Scientist: The target is the SprT-like domain-containing protein from Haladaptatus: MEPTTRDELLDAAASYAETVPIEVDLSAVDWECSERATRRAGACIYHRGTDLVTIRLTWDAYRAFGWEEFTGTIRHELVHAWEFQRYGESGHGSRFAEKARKLDAPRHCRSFADARLRLVCSSCDWEARRYRASEAVKRPARRRCGACGSRYRVEHGESGRRWRTHAGYLVARRRLGSEW

The starting minibinder is: RRRRRSWRGIPLFYLSEDGGDSFHVVAIYQYGPMTEEDIEEVRRQYEEIRRLLEERRREARRRGEDTEELEDNLDFLEEIYEEFEEEVEEAQQ

Structure prediction before any mutation:
């Protein structure tokens, strides 16, 4: 029942939106997956000339949160759609907050940004996610696996680049540039 | 699903404030012919908003405050702007 593809996610979100008790004209909502966003779980874009609203959903956020939590993102974006269709503008002010509360929609979705880094133990099945270039990411050789005390490596998920030392981190960072 | 939306609108950026410390970048597309004046206005708005958000981020860092929302706004602004510049480039071909 849960989506396994991007197209299935969009279909599920559109169907789910029909069950949300909010006055949004869903025939004027266009659903897209974001291919670029690595920080935002969703976004809502208003097209003033046509009164269309685009709701973008981030695939990686869905994968990180699971369907149940991700429906909160959908409700959040529907509040934006409601504001755009009714007022021609939207934000995170008191009007947004009051409507979001009534829908049990989070006012701010939790971030999945920078969770593209993994610490992977060389000896056991221990892994940890990291959102930022912390010391554990920058200097893995100074630390040990929290489960077994062995060495670990850092992996950059999108590129597959790996490093085990600070020098390796610097090379990876330089090679990735804006793709980090 | 089968007919993808063709877009010829111009993004208008602005910041929506919530009590002074919370900002939300809003992109509102406006249908119509894309003139050179419109293109330059989008670029001007982008630069103004980017500069403001970066300044607010520097201030939040100095105060030890969480910058996550500002980072998300910058990410969104860049995403929309990159799409806009791609559309401009395609229209000039």
């Amino acid at each position: 029942m849960e989506p396994t593809t991007r197209d299935e996610l969009l279909d599920a979100a559109a169907s789910y939106a029909e069950t949300v008790p909010i006055e949004v004209d869903l025939s004027a909502v266009d659903w897209e997956c974001s291919e670029r966003a690595t920080r935002r779980a969703g976004a809502c874009i208003y097209h003033r000339g046509t009164d269309l609203v685009t709701i973008r959903l981030t695939w990686d956020a869905y994968r990180a949160f699971g369907w149940e939590e991700f429906t909160g993102t959908i409700r959040h974006e529907l509040v934006h759609a409601w504001e755009f269709q009714r007022y021609g503008e939207s934000g995170h002010g008191s009007r947004f907050a009051e409507k979001a509360r009534k829908l049990d929609a989070p006012r701010h979705c939790r971030s999945f940004a920078d969770a593209r880094l993994r610490l992977v133990c060389s000896s056991c099945d221990w892994e940890a996610r990291r959102y930022r270039a912390s010391e554990a990411v920058k200097r893995p050789a100074r630390r040990r696996c929290g489960a077994c005390g062995s060495r670990y490596r850092v992996e950059h998920g999108e590129s597959g680049r790996r490093w085990r030392t600070h020098a390796g981190y610097l090379v990876a960072r330089r090679r990735l540039g804006s793709e980090w | 699903r089968r007919r993808r939306r063709s877009w010829r609108g111009i993004p208008l950026f602005y910041l929506s404030e919530d009590g002074g410390d919370s900002f939300h970048v809003v992109a509102i597309y406006q249908y119509g012919p894309m003139t050179e004046e419109d293109i330059e206005e989008v670029r001007r708005q982008y630069e103004e908003i980017r500069r403001l958000l970066e300044e607010r981020r520097r201030e939040a860092r100095r105060r030890g405050e969480d910058t996550e929302e500002l980072e998300d706004n910058l990410d969104f602004l860049e995403e929309i702007y990159e799409e806009f510049e791609e559309e401009v480039e395609e229209a000039q071909q």

Colleague: Every structure and effect on binding here is computed, not measured.

Scientist: Does the binder variant H24→E/I28→W/N73→Q retain less affinity than the starting design?

Colleague: Yes, it is predicted to retain less, so the start remains the running best. Binder H24 rests against target H80, G91 and H92, and binder I28 against target Y46, R48 and F84, while N73 only grazes target R40. Added charge or bulk may spoil the strand's fit, but the variant cannot be placed reliably.

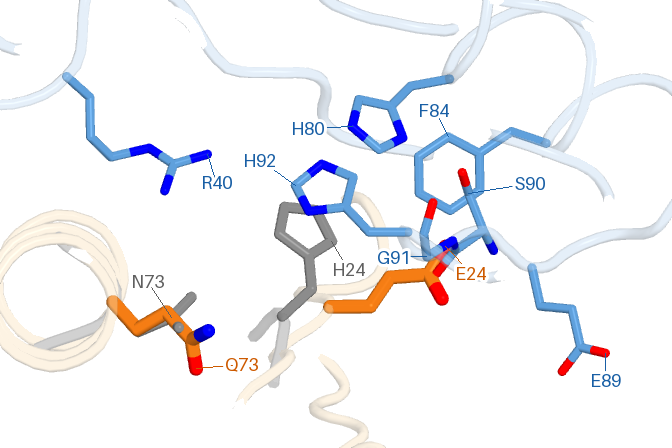
H24→E/N73Q is shown on the earlier pose with target R40, H80 and H92, with old side chains gray, new ones orange and target residues blue. These views use one predicted model apiece and draw its polar contacts as dashes; the text follows the consensus of the predictions, so the two can differ.

Scientist: Categorise A27→V/D72→Q/F76→W: affinity-enhancing, affinity-reducing or affinity-neutral.

Colleague: Strongly affinity-enhancing in the prediction, and all three changes carry forward. On the binder's second strand, V27 gains a backbone hydrogen bond with target Y46. On its second helix, D72 lay against target R40, whereas Q72 meets target R39 and hydrogen-bonds to the C109 backbone. W76 covers target R40, A43 and I45 as phenylalanine did, with a larger ring system. Valine's preference for strands, glutamine's hydrogen-bond donor and tryptophan's breadth could each contribute.

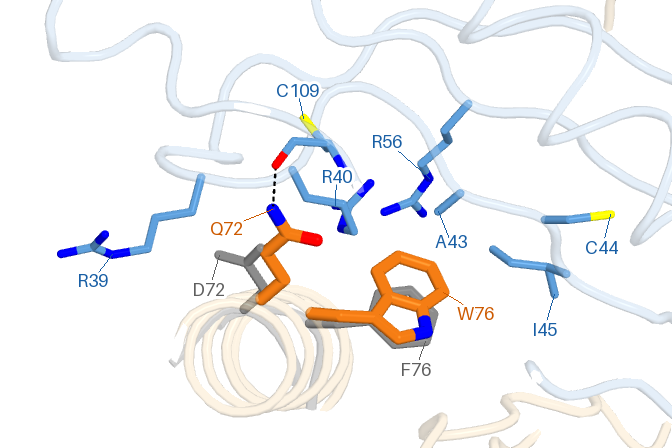
F76→W/D72→Q is shown with target R39, R40, A43, I45 and C109.

Scientist: Tell me what W7→N/S16→H/Y29→K does to affinity.

Colleague: It raises predicted affinity and becomes the running best. Binder H16 settles against target G91, which serine hardly reached. K29 keeps tyrosine's packing against target I45 and H47 and its backbone bonds to Y46 and R48. Position 7 makes no lasting contact either way. Elsewhere, binder E68 gains a hydrogen bond to target S111, while binder Y31 leaves target T50. No single change can take the credit.

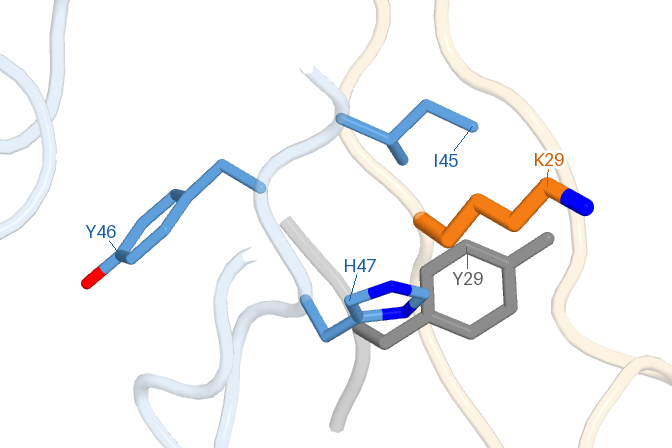
Y29→K is shown with target I45, Y46 and H47.

Scientist: Does V26→E/K29→Y/E65→R retain less affinity than the running best?

Colleague: Yes, far less is predicted, in a different pose. Binder V26 lay against target F84; E26 instead hydrogen-bonds to target H76 and H80, close to the negative E77. Trading a hydrophobic contact for charge repulsion may be costly. Binder Y29 pairs with the target backbone at C44 and Y46 instead of Y46 and R48, and position 65 stays out of contact.

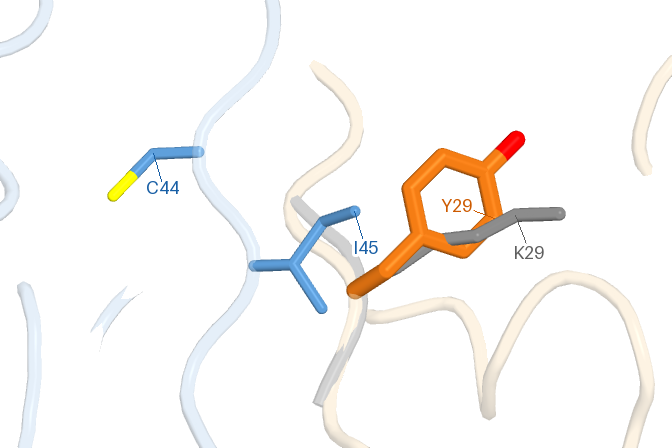
K29→Y is shown with target C44 and I45, with the old binder laid onto the new pose.

Scientist: How would you categorise E69→Q/E71→Q/W76→Y?

Colleague: As affinity-reducing, by prediction. Binder Q69 and Q71 gain hydrogen bonds to target H108 and R39, respectively. However, Y76 misses target I45, which tryptophan reached, and binder V27 loses its backbone bond to target Y46. Those losses may outweigh the new polar contacts.

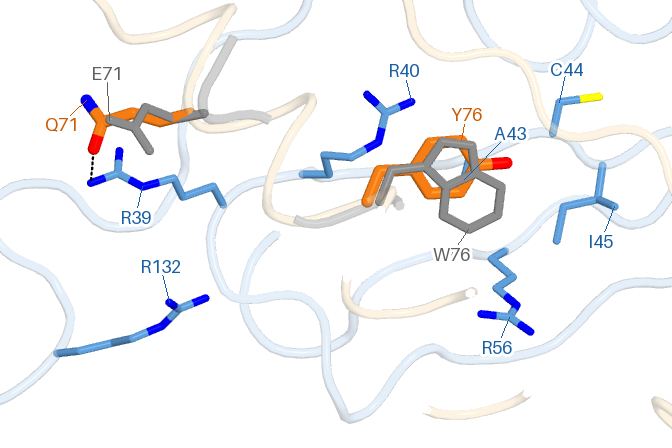
W76→Y/E71→Q is shown with target R39, R40, A43 and I45.

Scientist: What does I28→V/E68→Q/E83→D do to affinity?

Colleague: It sharply lowers computed affinity. Binder E68 had a salt bridge with target R39 and a hydrogen bond to S111; neutral Q68 bonds to the target's C109 backbone instead. V28 still contacts target Y46 and R48, and D83 bridges to target R36 as well as R56. That makes position 68 a plausible culprit, though packing elsewhere along the helix is also lost.

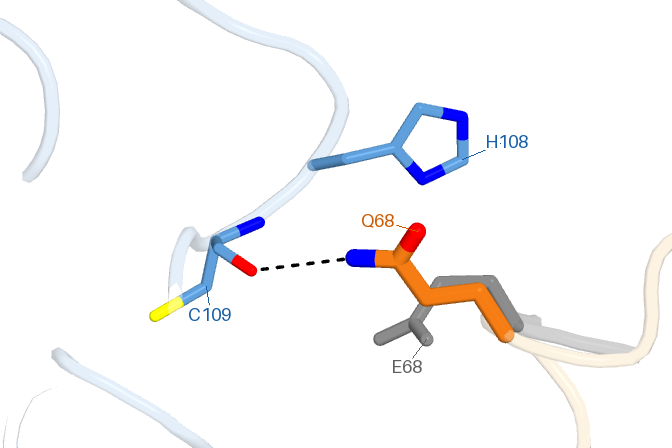
E68→Q is shown with target H108 and C109, with the old binder laid onto the new pose.

Scientist: Does Q30→T/E82→R/E83→V hold less affinity than the running best?

Colleague: Yes, much less is expected, and no dependable pose emerges. Binder E82 and E83 formed salt bridges with target R36 and R56, respectively, while Q30 only brushed target R48. Reversing one charge and removing the other probably suits those arginines poorly.

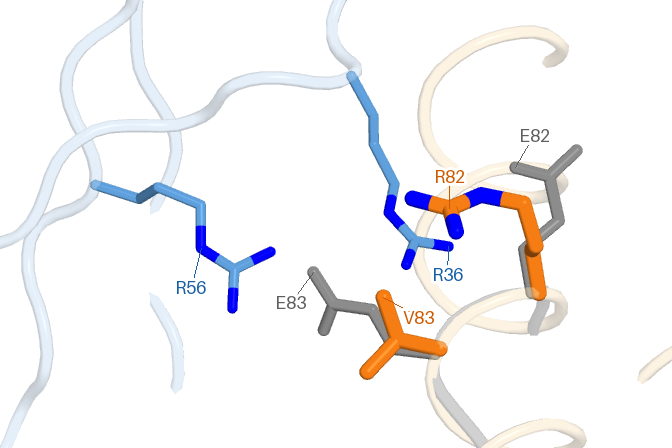
E83→V/E82→R is shown on the earlier pose with target R36 and R56.

Scientist: Categorise I28→M/Q72→D/D75→Y for me.

Colleague: Strongly affinity-reducing as modelled, with the new contacts uncertain. Binder D75 hydrogen-bonded to target T38 and the backbone of T38 and R39, a fit that bulky tyrosine is unlikely to reproduce. Aspartate at 72 lacks glutamine's donor for the target's C109 backbone, and methionine may sit differently from isoleucine against target Y46 and R48.

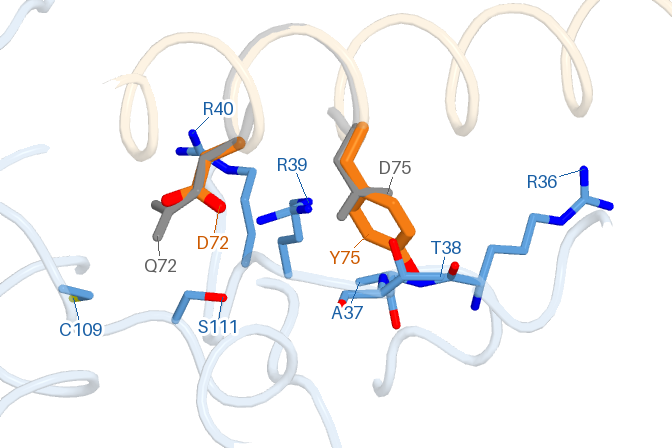
D75→Y/Q72→D is shown on the earlier pose with target T38, R39, R40 and C109.

Scientist: Tell me how E68→R/I80→R/E86→S affects affinity.

Colleague: It lowers predicted affinity greatly, leaving the binder's placement unresolved. Binder E68 and E86 supplied salt bridges to target R39 and R36, and I80 lay at the edge of target I45 and R56. Removing two acids and adding two arginines probably makes this positive surface repel the helix.

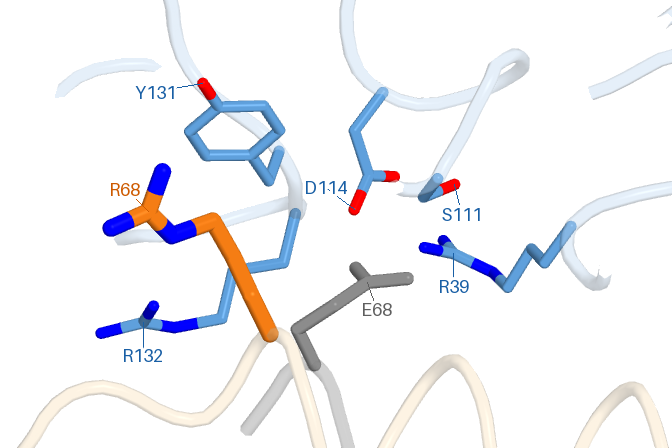
E68→R is shown on the earlier pose with target R39, S111 and D114.

Scientist: Does V27→F/E71→Y/E82→W retain less affinity than the running best?

Colleague: Yes, far less in the prediction. Binder F27 adds contacts with target H47 and R48, and Y71 still meets target R39, but W82 loses the salt bridge to target R36. The pose shifts, taking binder H24 off target H80 and G91, and binder V26 off target F84. Local gains seem to come at the expense of the rest of the strand.

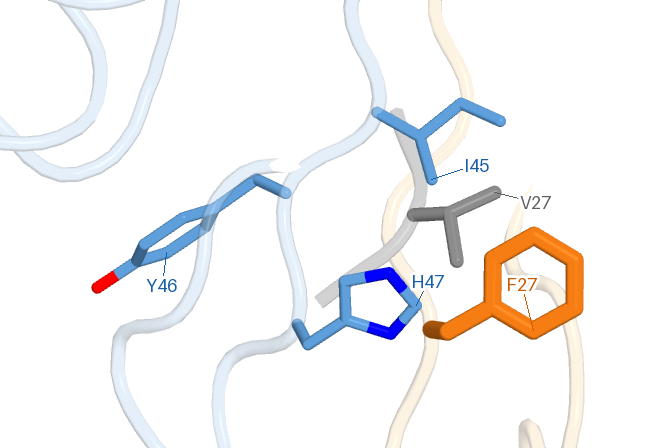
V27→F is shown with target I45, Y46 and H47.

Scientist: Is Q30→D/E55→R/Q72→E affinity-enhancing, affinity-reducing or affinity-neutral?

Colleague: It is predicted to be heavily affinity-reducing. Binder E72 resembles glutamine in shape but lacks its donor, and it loses the bond to the target's C109 backbone and the close packing against R39 and R40. In the shifted pose, D30 hydrogen-bonds to target H47 in place of binder Y31, and binder E68 loses its bond to target S111. Position 55 stays off the interface.

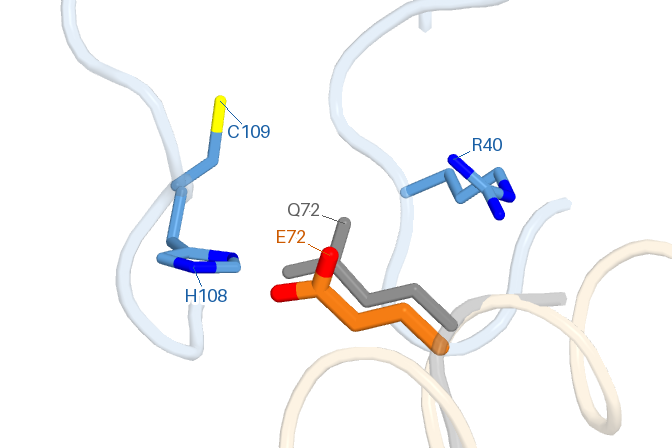
Q72→E is shown with target R40, H108 and C109, with the old binder laid onto the new pose.

Scientist: What does D75→E/I80→S/E83→L do to affinity?

Colleague: It lowers modelled affinity steeply. Binder E75 keeps aspartate's bonds and adds one to the target's R40 backbone, but S80 gives up a faint contact, and L83 trades the salt bridge with target R56 for packing against R36. The pose moves, and binder E79 also loses its bridge to target R56, while V27 loses its bond to target Y46. Leaving that arginine without these partners may be costly.

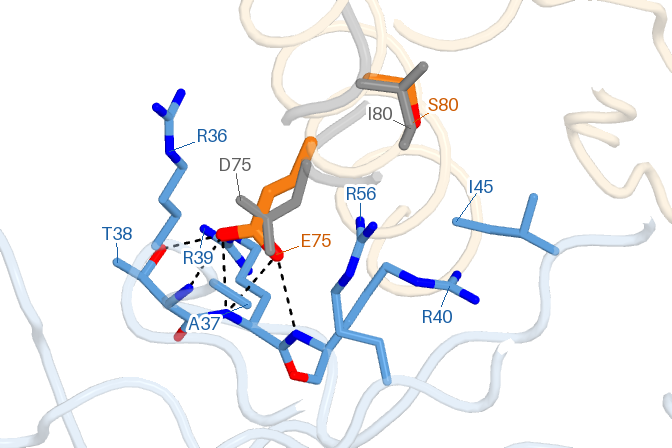
D75→E/I80→S is shown with target T38, R39, R40, I45 and R56.

Scientist: Does S6→R/L12→H/S22→R retain less affinity than the running best?

Colleague: No, it is predicted to hold more, and all three changes carry forward. Binder S22 only skimmed target H92 and H108; the longer R22 lies against target H108 and hydrogen-bonds to it, despite the like charge of target R107 nearby. Neither R6 nor H12 holds a lasting contact, so R22 is the likeliest explanation, though it is never changed alone.

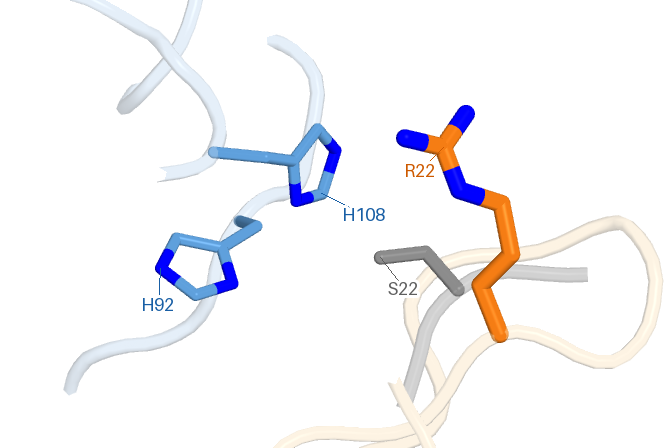
S22→R is shown with target H92 and H108.

Scientist: Which category fits K29→R/Q72→L/E83→A?

Colleague: Affinity-reducing, by a wide predicted margin. Binder R29 keeps lysine's contacts. L72 still lies against target R39 and R40, but its side chain cannot bond to C109, and A83 drops the salt bridge with target R56. The pose shifts, suggesting that packing alone cannot replace these polar links.

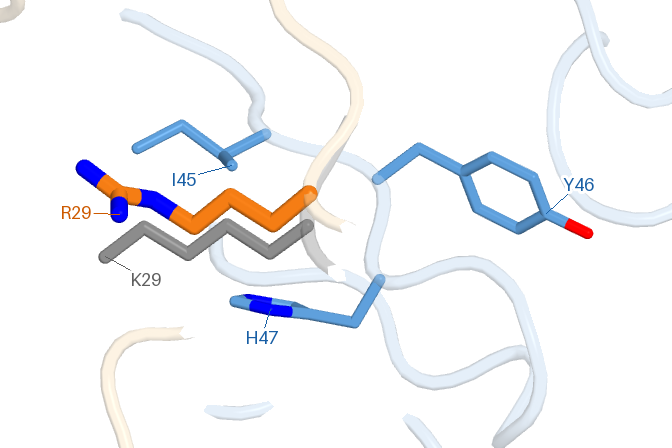
K29→R is shown with target I45, Y46 and H47.

Scientist: Tell me what H16→Y/K29→R/E68→I does to affinity.

Colleague: It greatly lowers expected affinity. Binder Y16 loses histidine's contact with target G91, and R29 keeps the strand pairing but approaches the positive target R56. I68 forfeits the salt bridge to target R39 and the hydrogen bond to S111. Binder E71 picks up a bridge to target R39, apparently without making up the difference.

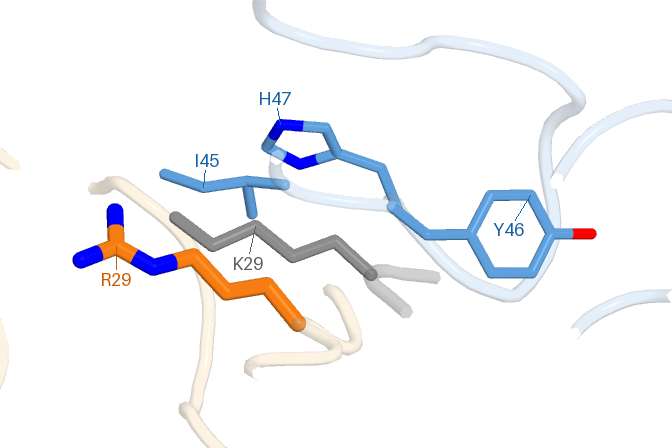
K29→R is shown beside target I45, Y46 and H47.

Scientist: Which design is best overall?

Colleague: The one combining A27→V/D72→Q/F76→W, W7→N/S16→H/Y29→K and S6→R/L12→H/S22→R. It has a confidently modelled interface and is predicted to bind far better than the start: RRRRRRNRGIPHFYLHEDGGDRFHVVVIKQYGPMTEEDIEEVRRQYEEIRRLLEERRREARRRGEDTEELEQNLDWLEEIYEEFEEEVEEAQQ

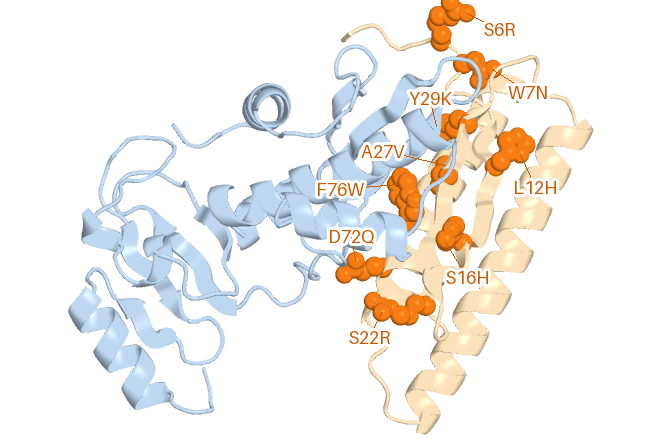
The final complex is shown with the target pale blue, the binder pale orange and side chains that differ from the start as orange spheres.

Scientist: What does this target want from a binder?

Colleague: The predictions favor a paired strand and an acidic helix, although grouped changes make each residue's role an inference. On the strand, binder V27 and K29 bond to the target backbone around Y46 and R48, with hydrophobic V26 against target F84 and I28 against target Y46 and R48. Binder H16 and H24 cover the area around target G91, and R22 reaches target H108.

On the binder's helix, they favor glutamates at 68, 79, 82, 83 and 86 facing target R36, R39, R40 and R56. They also favor aspartate at 75 for the target's T38 loop, glutamine at 72 for its C109 backbone, and tryptophan at 76 across its R40, A43 and I45.

They argue against charge at binder position 26, bulky aromatics at 27 or 28, and positive residues facing that arginine cluster. Every variant replacing binder E68, Q72 or E83 is predicted to bind far more weakly, even with a similar side chain, and new contacts seem to help little when established ones are lost.